Target, a bacterial DUF1569 domain-containing protein: MSAALQLELESMLAQLSKLQSESTAKWGQMTAQRMVEHLADALYMSIGQGDFKLEVPEDRIERMQAWLETDKPMAKDIQVSFATPSTPLRNEEIETAIDEFTEAFLAFLEHYENQPDQTALHPFYGNLNYAQWQKLHTKHFAHHFEQFGLI

Starting design, a 94-residue minibinder: QREQVIRILRRIARVLIRLIFKKRAARAARRRGGRRRRRSAPLTPSQEREQRRYEEAFERLFQRAEAGPGEGFARIQALLQELAEILRALLLRQ

In silico complex, binder last:
């Protein structure tokens, strides 16, 4: 049983403070800084930033979204086309990447505060509303926090 | 514990100020025909000076919270109240 992640900025930043640039993943090929930038990317996707399109058949969306309502964690070792470990880093160092994650999370909160009925497309889960994005981010961030021993 | 909470709040405040001024610069650039695709536009010198003033005000707040004679939770509570007041004033001036 993995530890629960609180989708709250203070709690997540406390956990991220344990992360060092040389921290290694327990599984997969991702570096510590790539992981942090990957989480920021997920947050930007959840507010409609980026050019994404559905990558699964439309008749699968209902099942994909139903999975979000379960307590099941994300599977390890799944690779997706929009989040490869080899994606180039954009921040000079990990502390700046954590600043970007912080900015992305604040943008996520503000977006849905201002536009509570908006949705954003996820390539595999379809159009998700705020509550669904919160559930997905919780599972996704917990997966990567566990990957790096933060929880 | 208290030092970690203050460190986290300092990061959040720093990022919030940057986010607010990025949005102000982007709005100004759009009004002058700028492309909307950029996530941020460069700050003007005037905007940079205003941003630094807020950054300095928050840093003085955090230094008071670190040095003050109050005990842990009371200092953090006072810091949060002052931070909330400054952020409210900054957002309402948009």
């Amino acid at each position: 049983m993995s530890a629960a992640l609180q989708l709250e900025l203070e709690s997540m930043l406390a956990q991220l403070s344990k992360l060092q640039s040389e921290s290694t993943a327990k599984w997969g090929q991702m570096t510590a800084q790539r992981m942090v930038e990957h989480l920021a990317d997920a947050l930007y996707m959840s507010i409609g930033q980026g050019d994404f399109k559905l990558e699964v058949p439309e008749d699968r969306i209902e099942r994909m979204q139903a999975w979000l309502e379960t307590d099941k964690p994300m599977a390890k070792d799944i690779q997706v086309s929009f989040a490869t470990p080899s994606t180039p880093l954009r921040n000079e160092e990990i502390e700046t990447a954590i600043d970007e994650f912080t900015e992305a999370f604040l943008a996520f909160l503000e977006h849905y505060e201002n536009q509570p009925d908006q949705t954003a497309l996820h390539p595999f889960y379809g159009n998700l509303n705020y509550a669904q994005w919160q559930k997905l981010h919780t599972k996704h961030f917990a997966h990567h926090f566990e990957q790096f021993g933060l929880i | 514990q208290r030092e970690q909470v203050i460190r986290i709040l300092r990061r959040i405040a720093r990022v919030l100020i940057r986010l607010i001024f990025k949005k102000r610069a982007a709005r100004a650039a759009r009004r002058r025909g700028g492309r909307r695709r950029r996530r941020s536009a460069p700050l003007t010198p005037s905007q940079e000076r205003e941003q630094r003033r807020y950054e300095e005000a928050f840093e003085r707040l955090f230094q008071r919270a670190e040095a003050g004679p109050g005990e842990g939770f009371a200092r953090i509570q006072a810091l949060l109240q002052e931070l909330a007041e400054i952020l409210r004033a900054l957002l309402l001036r948009q």

The site lay on the target's helices, where nonpolar Leu9, Leu13, Ala14, Ile98 and Leu106 sat among acidic Glu10, Glu95, Asp99, Glu103 and Glu110. The starting binder met it with its first helix. Binder residues Ile8, Ile12, Val15 and Leu16 provided packing, while Arg11, Arg14, Arg18, Lys22 and Lys23 formed salt bridges. All structures and outcomes here came from computation, not experiment. Each design added substitutions to the binder that had fared best until then, called the reference.

The first design combined Ile8→Leu with Arg11→Tyr and was predicted to bind far more weakly than the start. Ile8 had rested against the target's Leu13 and Ala14. Arg11 had packed on the target's Leu13 and Ile98, hydrogen-bonded to the Glu95 backbone, and formed salt bridges with Glu95 and Asp99. The variant could not be placed reliably. Tyrosine's lack of charge was the likelier cause, though the substitutions were not tested apart.

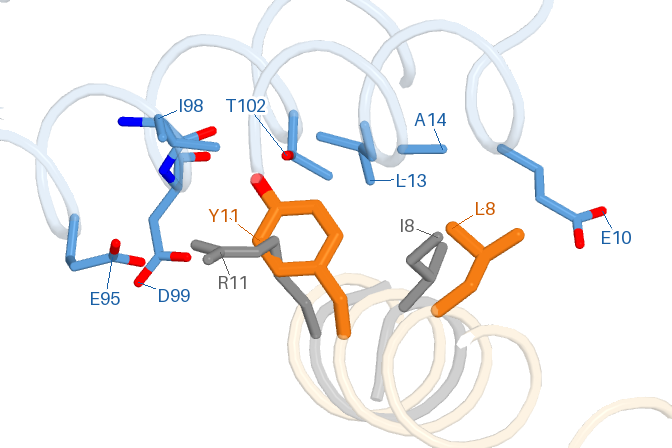
Ile8→Leu and Arg11→Tyr overlaid on the earlier pose, with old side chains gray, new ones orange, and target residues including Leu13, Glu95 and Asp99 blue. Throughout, dashed lines are the polar contacts of just the one model drawn; the description keeps to bonds found in a majority of the models.

Arg14→Glu, made alone, left the binder predicted to bind much more weakly. Arg14 had paired with the target's Asp99, and without it no dependable pose emerged. Reversing the charge presumably turned an attraction into a repulsion between carboxylates.

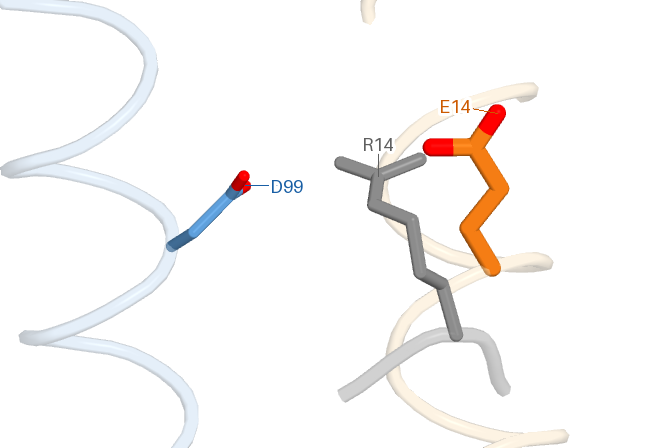
Arg14→Glu beside the target's Asp99.

With Arg11→Ile and Val15→His, predicted binding was far weaker. Isoleucine could not reproduce arginine's salt bridges, and histidine put a larger, polar ring where Val15 had fitted against the target's Asp99, Thr102 and Glu103. Either could explain why the complex lacked a well-defined arrangement.

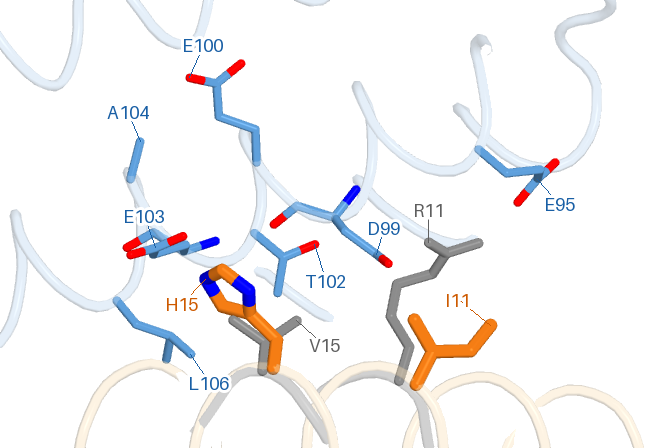
Arg11→Ile and Val15→His on the earlier pose, near target Glu95, Asp99, Thr102 and Glu103.

Ser40→Asn gave a design predicted to bind more tightly, and it became the reference. Neither residue at this loop position kept steady contact with the target. Elsewhere, the binder's third helix gained contacts: Arg88 packed and formed a salt bridge with the target's Glu113, and Leu91 packed on Glu110, which lost its bridge to binder Lys23. These gains may have helped, but the contacts did not show how the loop produced them.

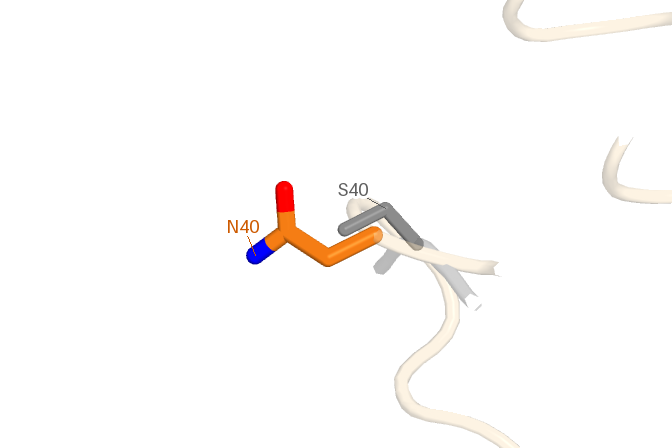
Ser40→Asn, with the old binder laid onto the new pose and no target residue close enough to draw.

Ile8→Ala was predicted to bind about as tightly as the reference and was not kept. Isoleucine had touched the target's Glu10, Leu13 and Ala14, whereas alanine reached only Leu13. Binder Leu9 and Gln77 picked up contacts with Glu10, perhaps compensating, although Gln4 and Lys22 lost polar interactions.

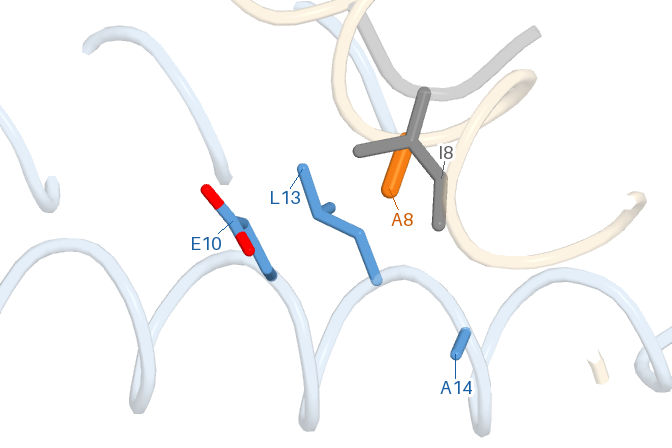
Ile8→Ala facing target Glu10, Leu13 and Ala14.

A design carrying Gln77→Trp and Leu92→Val was predicted to bind more weakly. Gln77 had only grazed the target's Glu10, while tryptophan packed on both Gln6 and Glu10. Valine retained leucine's contact with the target's Asn114. A large aromatic ring may have suited that polar patch poorly, but the contacts did not settle which substitution was costly.

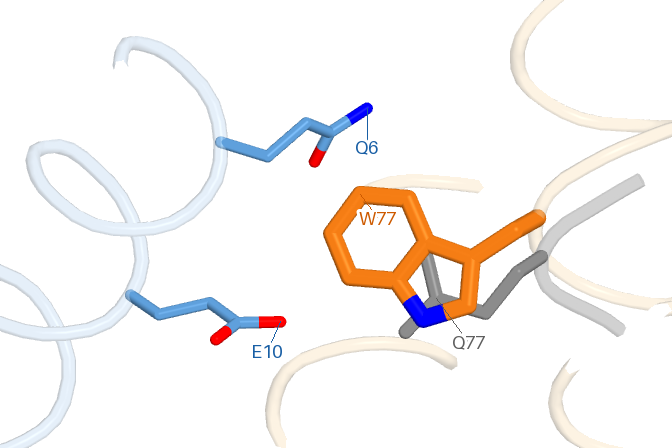
Gln77→Trp beside target Gln6 and Glu10.

Arg11→Phe together with Leu16→Arg made for much weaker predicted binding. The binder adopted a different pose, with Phe11 against the target's Leu9 and Leu109, away from arginine's former partners. Position 16 exchanged packing on the target's Leu106 for a salt bridge with Glu110. Removing a charge from an acidic patch while adding one at a nonpolar patch plausibly upset the original alignment.

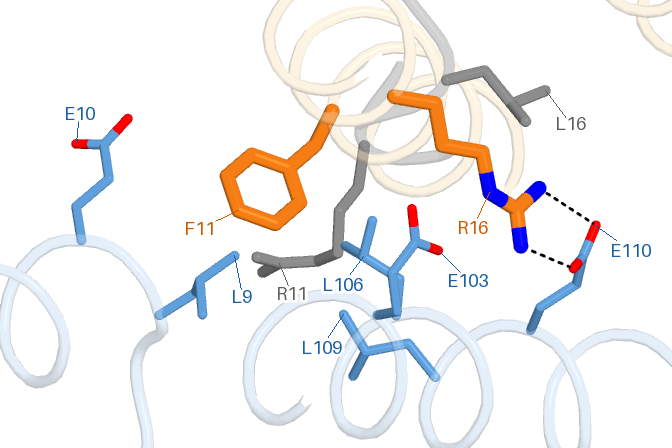
Arg11→Phe and Leu16→Arg, with the old binder laid onto the new pose, near target Leu9, Leu106, Leu109 and Glu110.

The pairing of Val15→Asp and Leu92→Val was predicted to bind far more weakly, and its placement on the target was uncertain. Aspartate would have brought a negative charge between the target's Asp99 and Glu103, where valine had packed. That seemed more damaging than shortening the side chain beside the target's Asn114, though neither substitution was isolated.

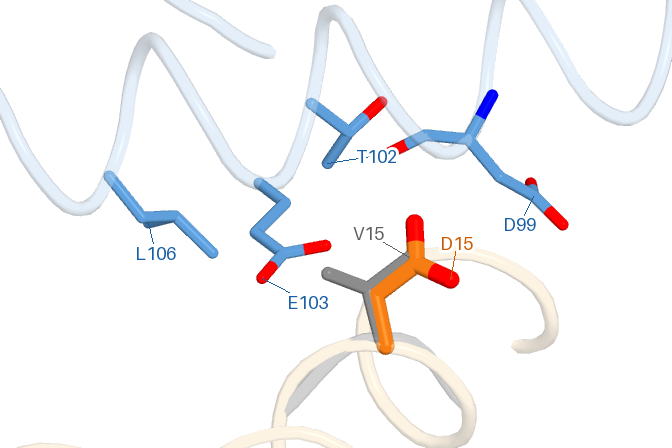
Val15→Asp on the earlier pose, among target Asp99, Thr102, Glu103 and Leu106.

Gln4→Leu and Arg7→Ala yielded a binder predicted to bind more tightly, and both were carried forward. Gln4 had hydrogen-bonded to the target's Ser17 and the backbone of Ala14, residues that leucine merely brushed. Position 7 had no lasting target contact before or after. The contacts therefore did not explain the gain, although leucine and alanine both suit a helix.

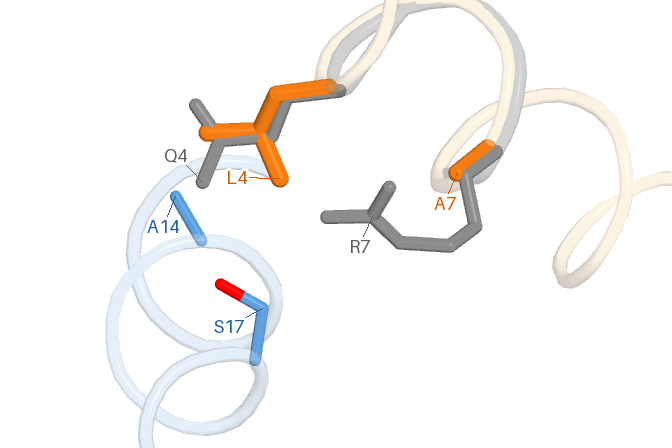
Gln4→Leu and Arg7→Ala, shown with target Ala14 and Ser17.

After Arg30→Ala and Gln77→Arg, the design was predicted to bind more tightly and became the new reference. Position 30 made no steady target contact, but Arg77 turned a glancing touch on the target's Glu10 into a salt bridge. Binder Arg88 also traded its bridge to Glu113 for a backbone hydrogen bond with Asn114. Charge pairing at Glu10 was an attractive explanation, and fitted the earlier tryptophan result, but Ala30 could have contributed.

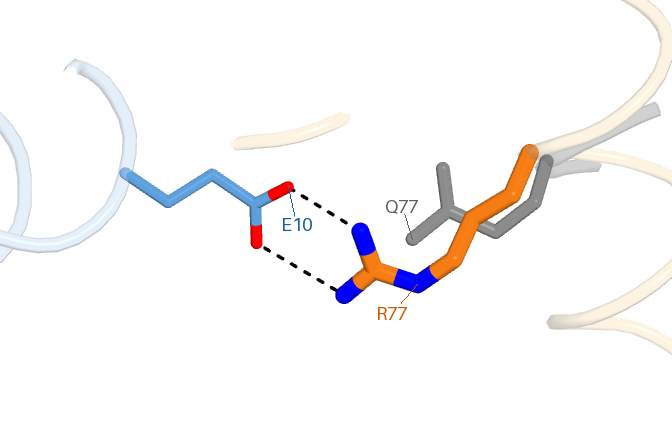
Gln77→Arg next to the target's Glu10.

Leu19→Pro on its own was predicted to bind much more weakly. Leucine had lain against the target's Glu103, and the variant had no trustworthy pose. Proline lacks the backbone amide hydrogen a helix needs, so it probably distorted the main binding helix.

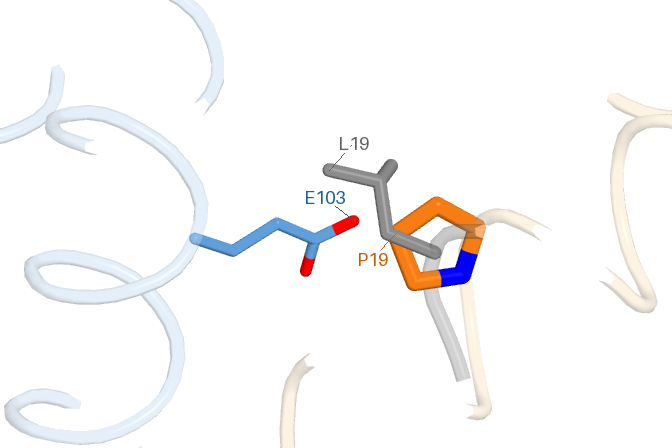
Leu19→Pro near the target's Glu103.

For Arg88→Ile, the prediction was far weaker binding. Arg88 had packed on the target's Glu110, Glu113 and Asn114, with a salt bridge to Glu110 and the backbone hydrogen bond to Asn114. Isoleucine held none of these. Binder Arg77, Leu87 and Leu92 also lost contacts, while Lys23 regained Glu110. Arginine's reach and charge appeared to hold the third helix against the target.

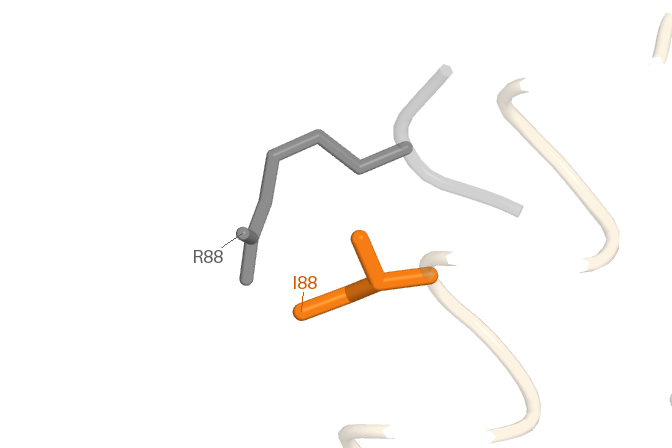
Arg88→Ile, with the old binder laid onto the new pose and no target residue within drawing range.

The design with Leu19→Met and Arg49→Glu was predicted to bind more tightly and took over as the reference. Where leucine had touched only the target's Glu103, methionine also reached Leu106 and Ala107. Its long, flexible side chain probably covered this nonpolar surface better while preserving the helix. Position 49, in the second helix, had no steady target contact, but an indirect effect could not be excluded.

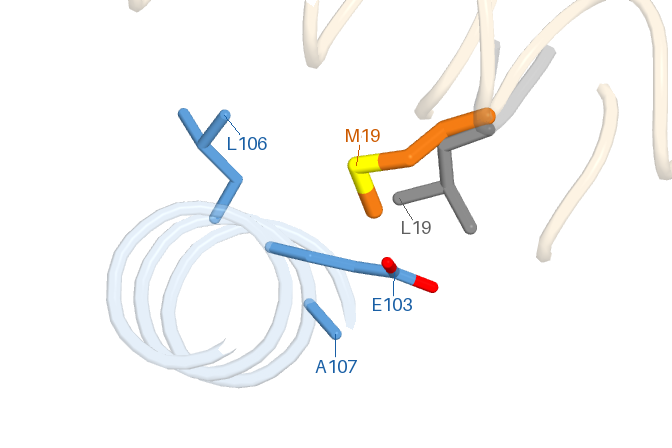
Leu19→Met against target Glu103, Leu106 and Ala107.

Arg2→Leu plus Arg53→Glu led to weaker predicted binding. Neither position touched the target consistently in either form. Even so, binder Arg77 lost its bridge to Glu10, and Leu87 and Arg88 stopped packing on Glu110, which paired with Lys23. The third helix seemed to loosen, for reasons the contacts left unclear.

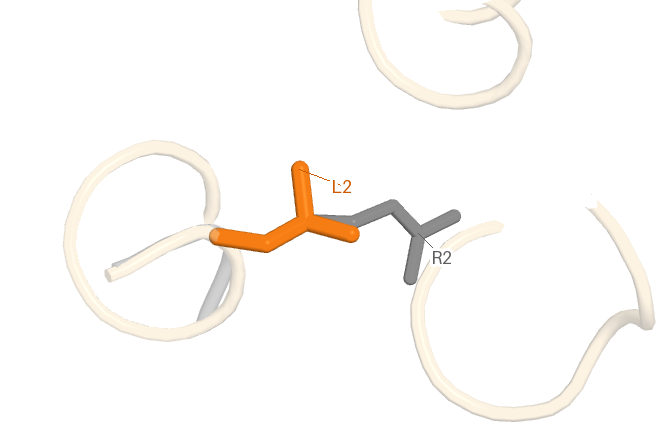
Arg2→Leu, with no target residue near enough to show.

With Ile8→Asn and Arg93→Ala, predicted binding was essentially unchanged, and the reference stayed. Asn8 kept only the contact with the target's Leu13, and position 93 had no steady partner. Binder Leu9 gained packing on Glu10 and Arg77 on Gln6 and Leu7, while Leu87 left Glu110. Neighbors again seemed to make up for reduced packing at position 8.

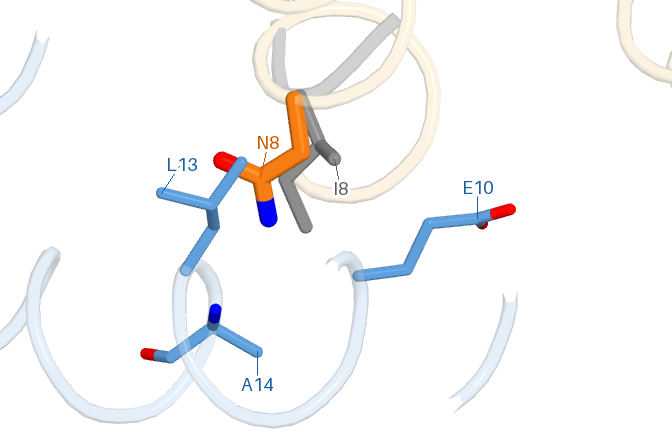
Ile8→Asn opposite target Glu10, Leu13 and Ala14.

Ile8→Ala combined with Leu87→His was predicted to bind about as well as the reference and was not adopted. Ala8 touched the target's Glu10 and Leu13 but no longer Ala14. His87 kept leucine's packing on the target's Glu110 and added a hydrogen bond. Gains elsewhere, including binder Leu9 on Glu10, may have been offset as Met19 left Ala107, Lys22 lost its bridge to Glu103, and Arg88 stopped packing on Glu110.

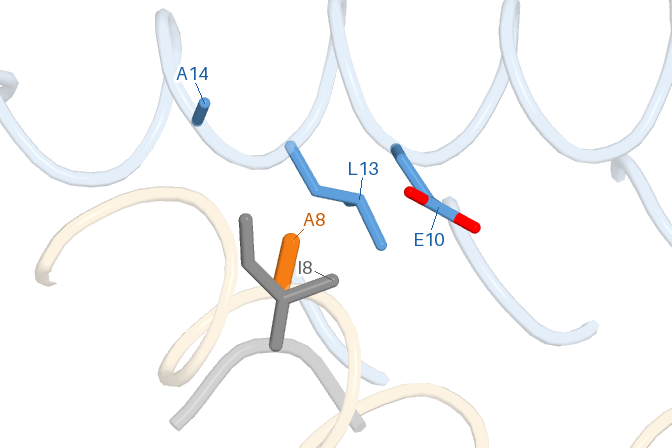
Ile8→Ala alongside target Glu10, Leu13 and Ala14.

The best design overall was the reference established by Leu19→Met and Arg49→Glu, which also carried Gln4→Leu, Arg7→Ala, Arg30→Ala, Ser40→Asn and Gln77→Arg. It had a confidently modelled interface and was predicted to bind far more tightly than the start.

Final sequence: QRELVIAILRRIARVLIRMIFKKRAARAAARRGGRRRRRNAPLTPSQEEEQRRYEEAFERLFQRAEAGPGEGFARIRALLQELAEILRALLLRQ

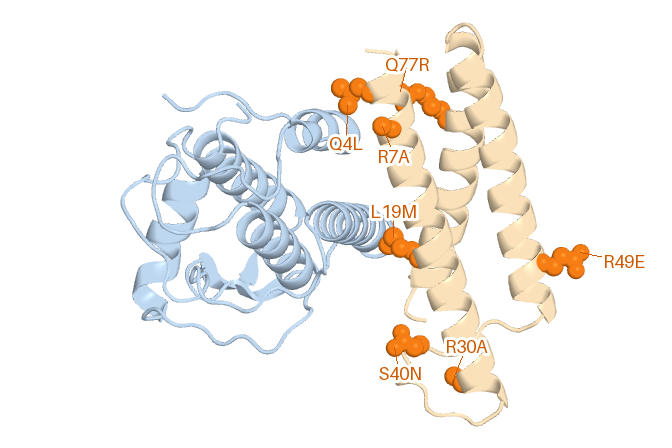
The whole final complex, with the target pale blue, the binder pale orange, and side chains that differ from the start as orange spheres.

The predictions favored an unbroken first helix that matched the target's acids with positive charges and its nonpolar surface with aliphatic side chains. Binder Arg11 and Arg14 served Glu95 and Asp99, and Arg18 and Lys22 served Glu103 in the final model. Ile12, Val15, Leu16 and Met19 covered the surface from the target's Leu9 and Leu13 to Leu106 and Ala107. Position 8 was forgiving, accepting alanine or asparagine. On the third helix, the favored residues were Arg77 opposite Glu10 and Arg88 by Glu110 and Asn114, supported by packing from Leu87, Leu91 and the adjoining Leu92.

The clearest things to avoid, each tested alone, were an acid at binder position 14, proline at 19, and isoleucine in place of Arg88. The predictions also disfavored designs that replaced Arg11 with an uncharged residue, Val15 with histidine or aspartate, Leu16 with arginine, or Gln77 with tryptophan, though each of those came with a second substitution.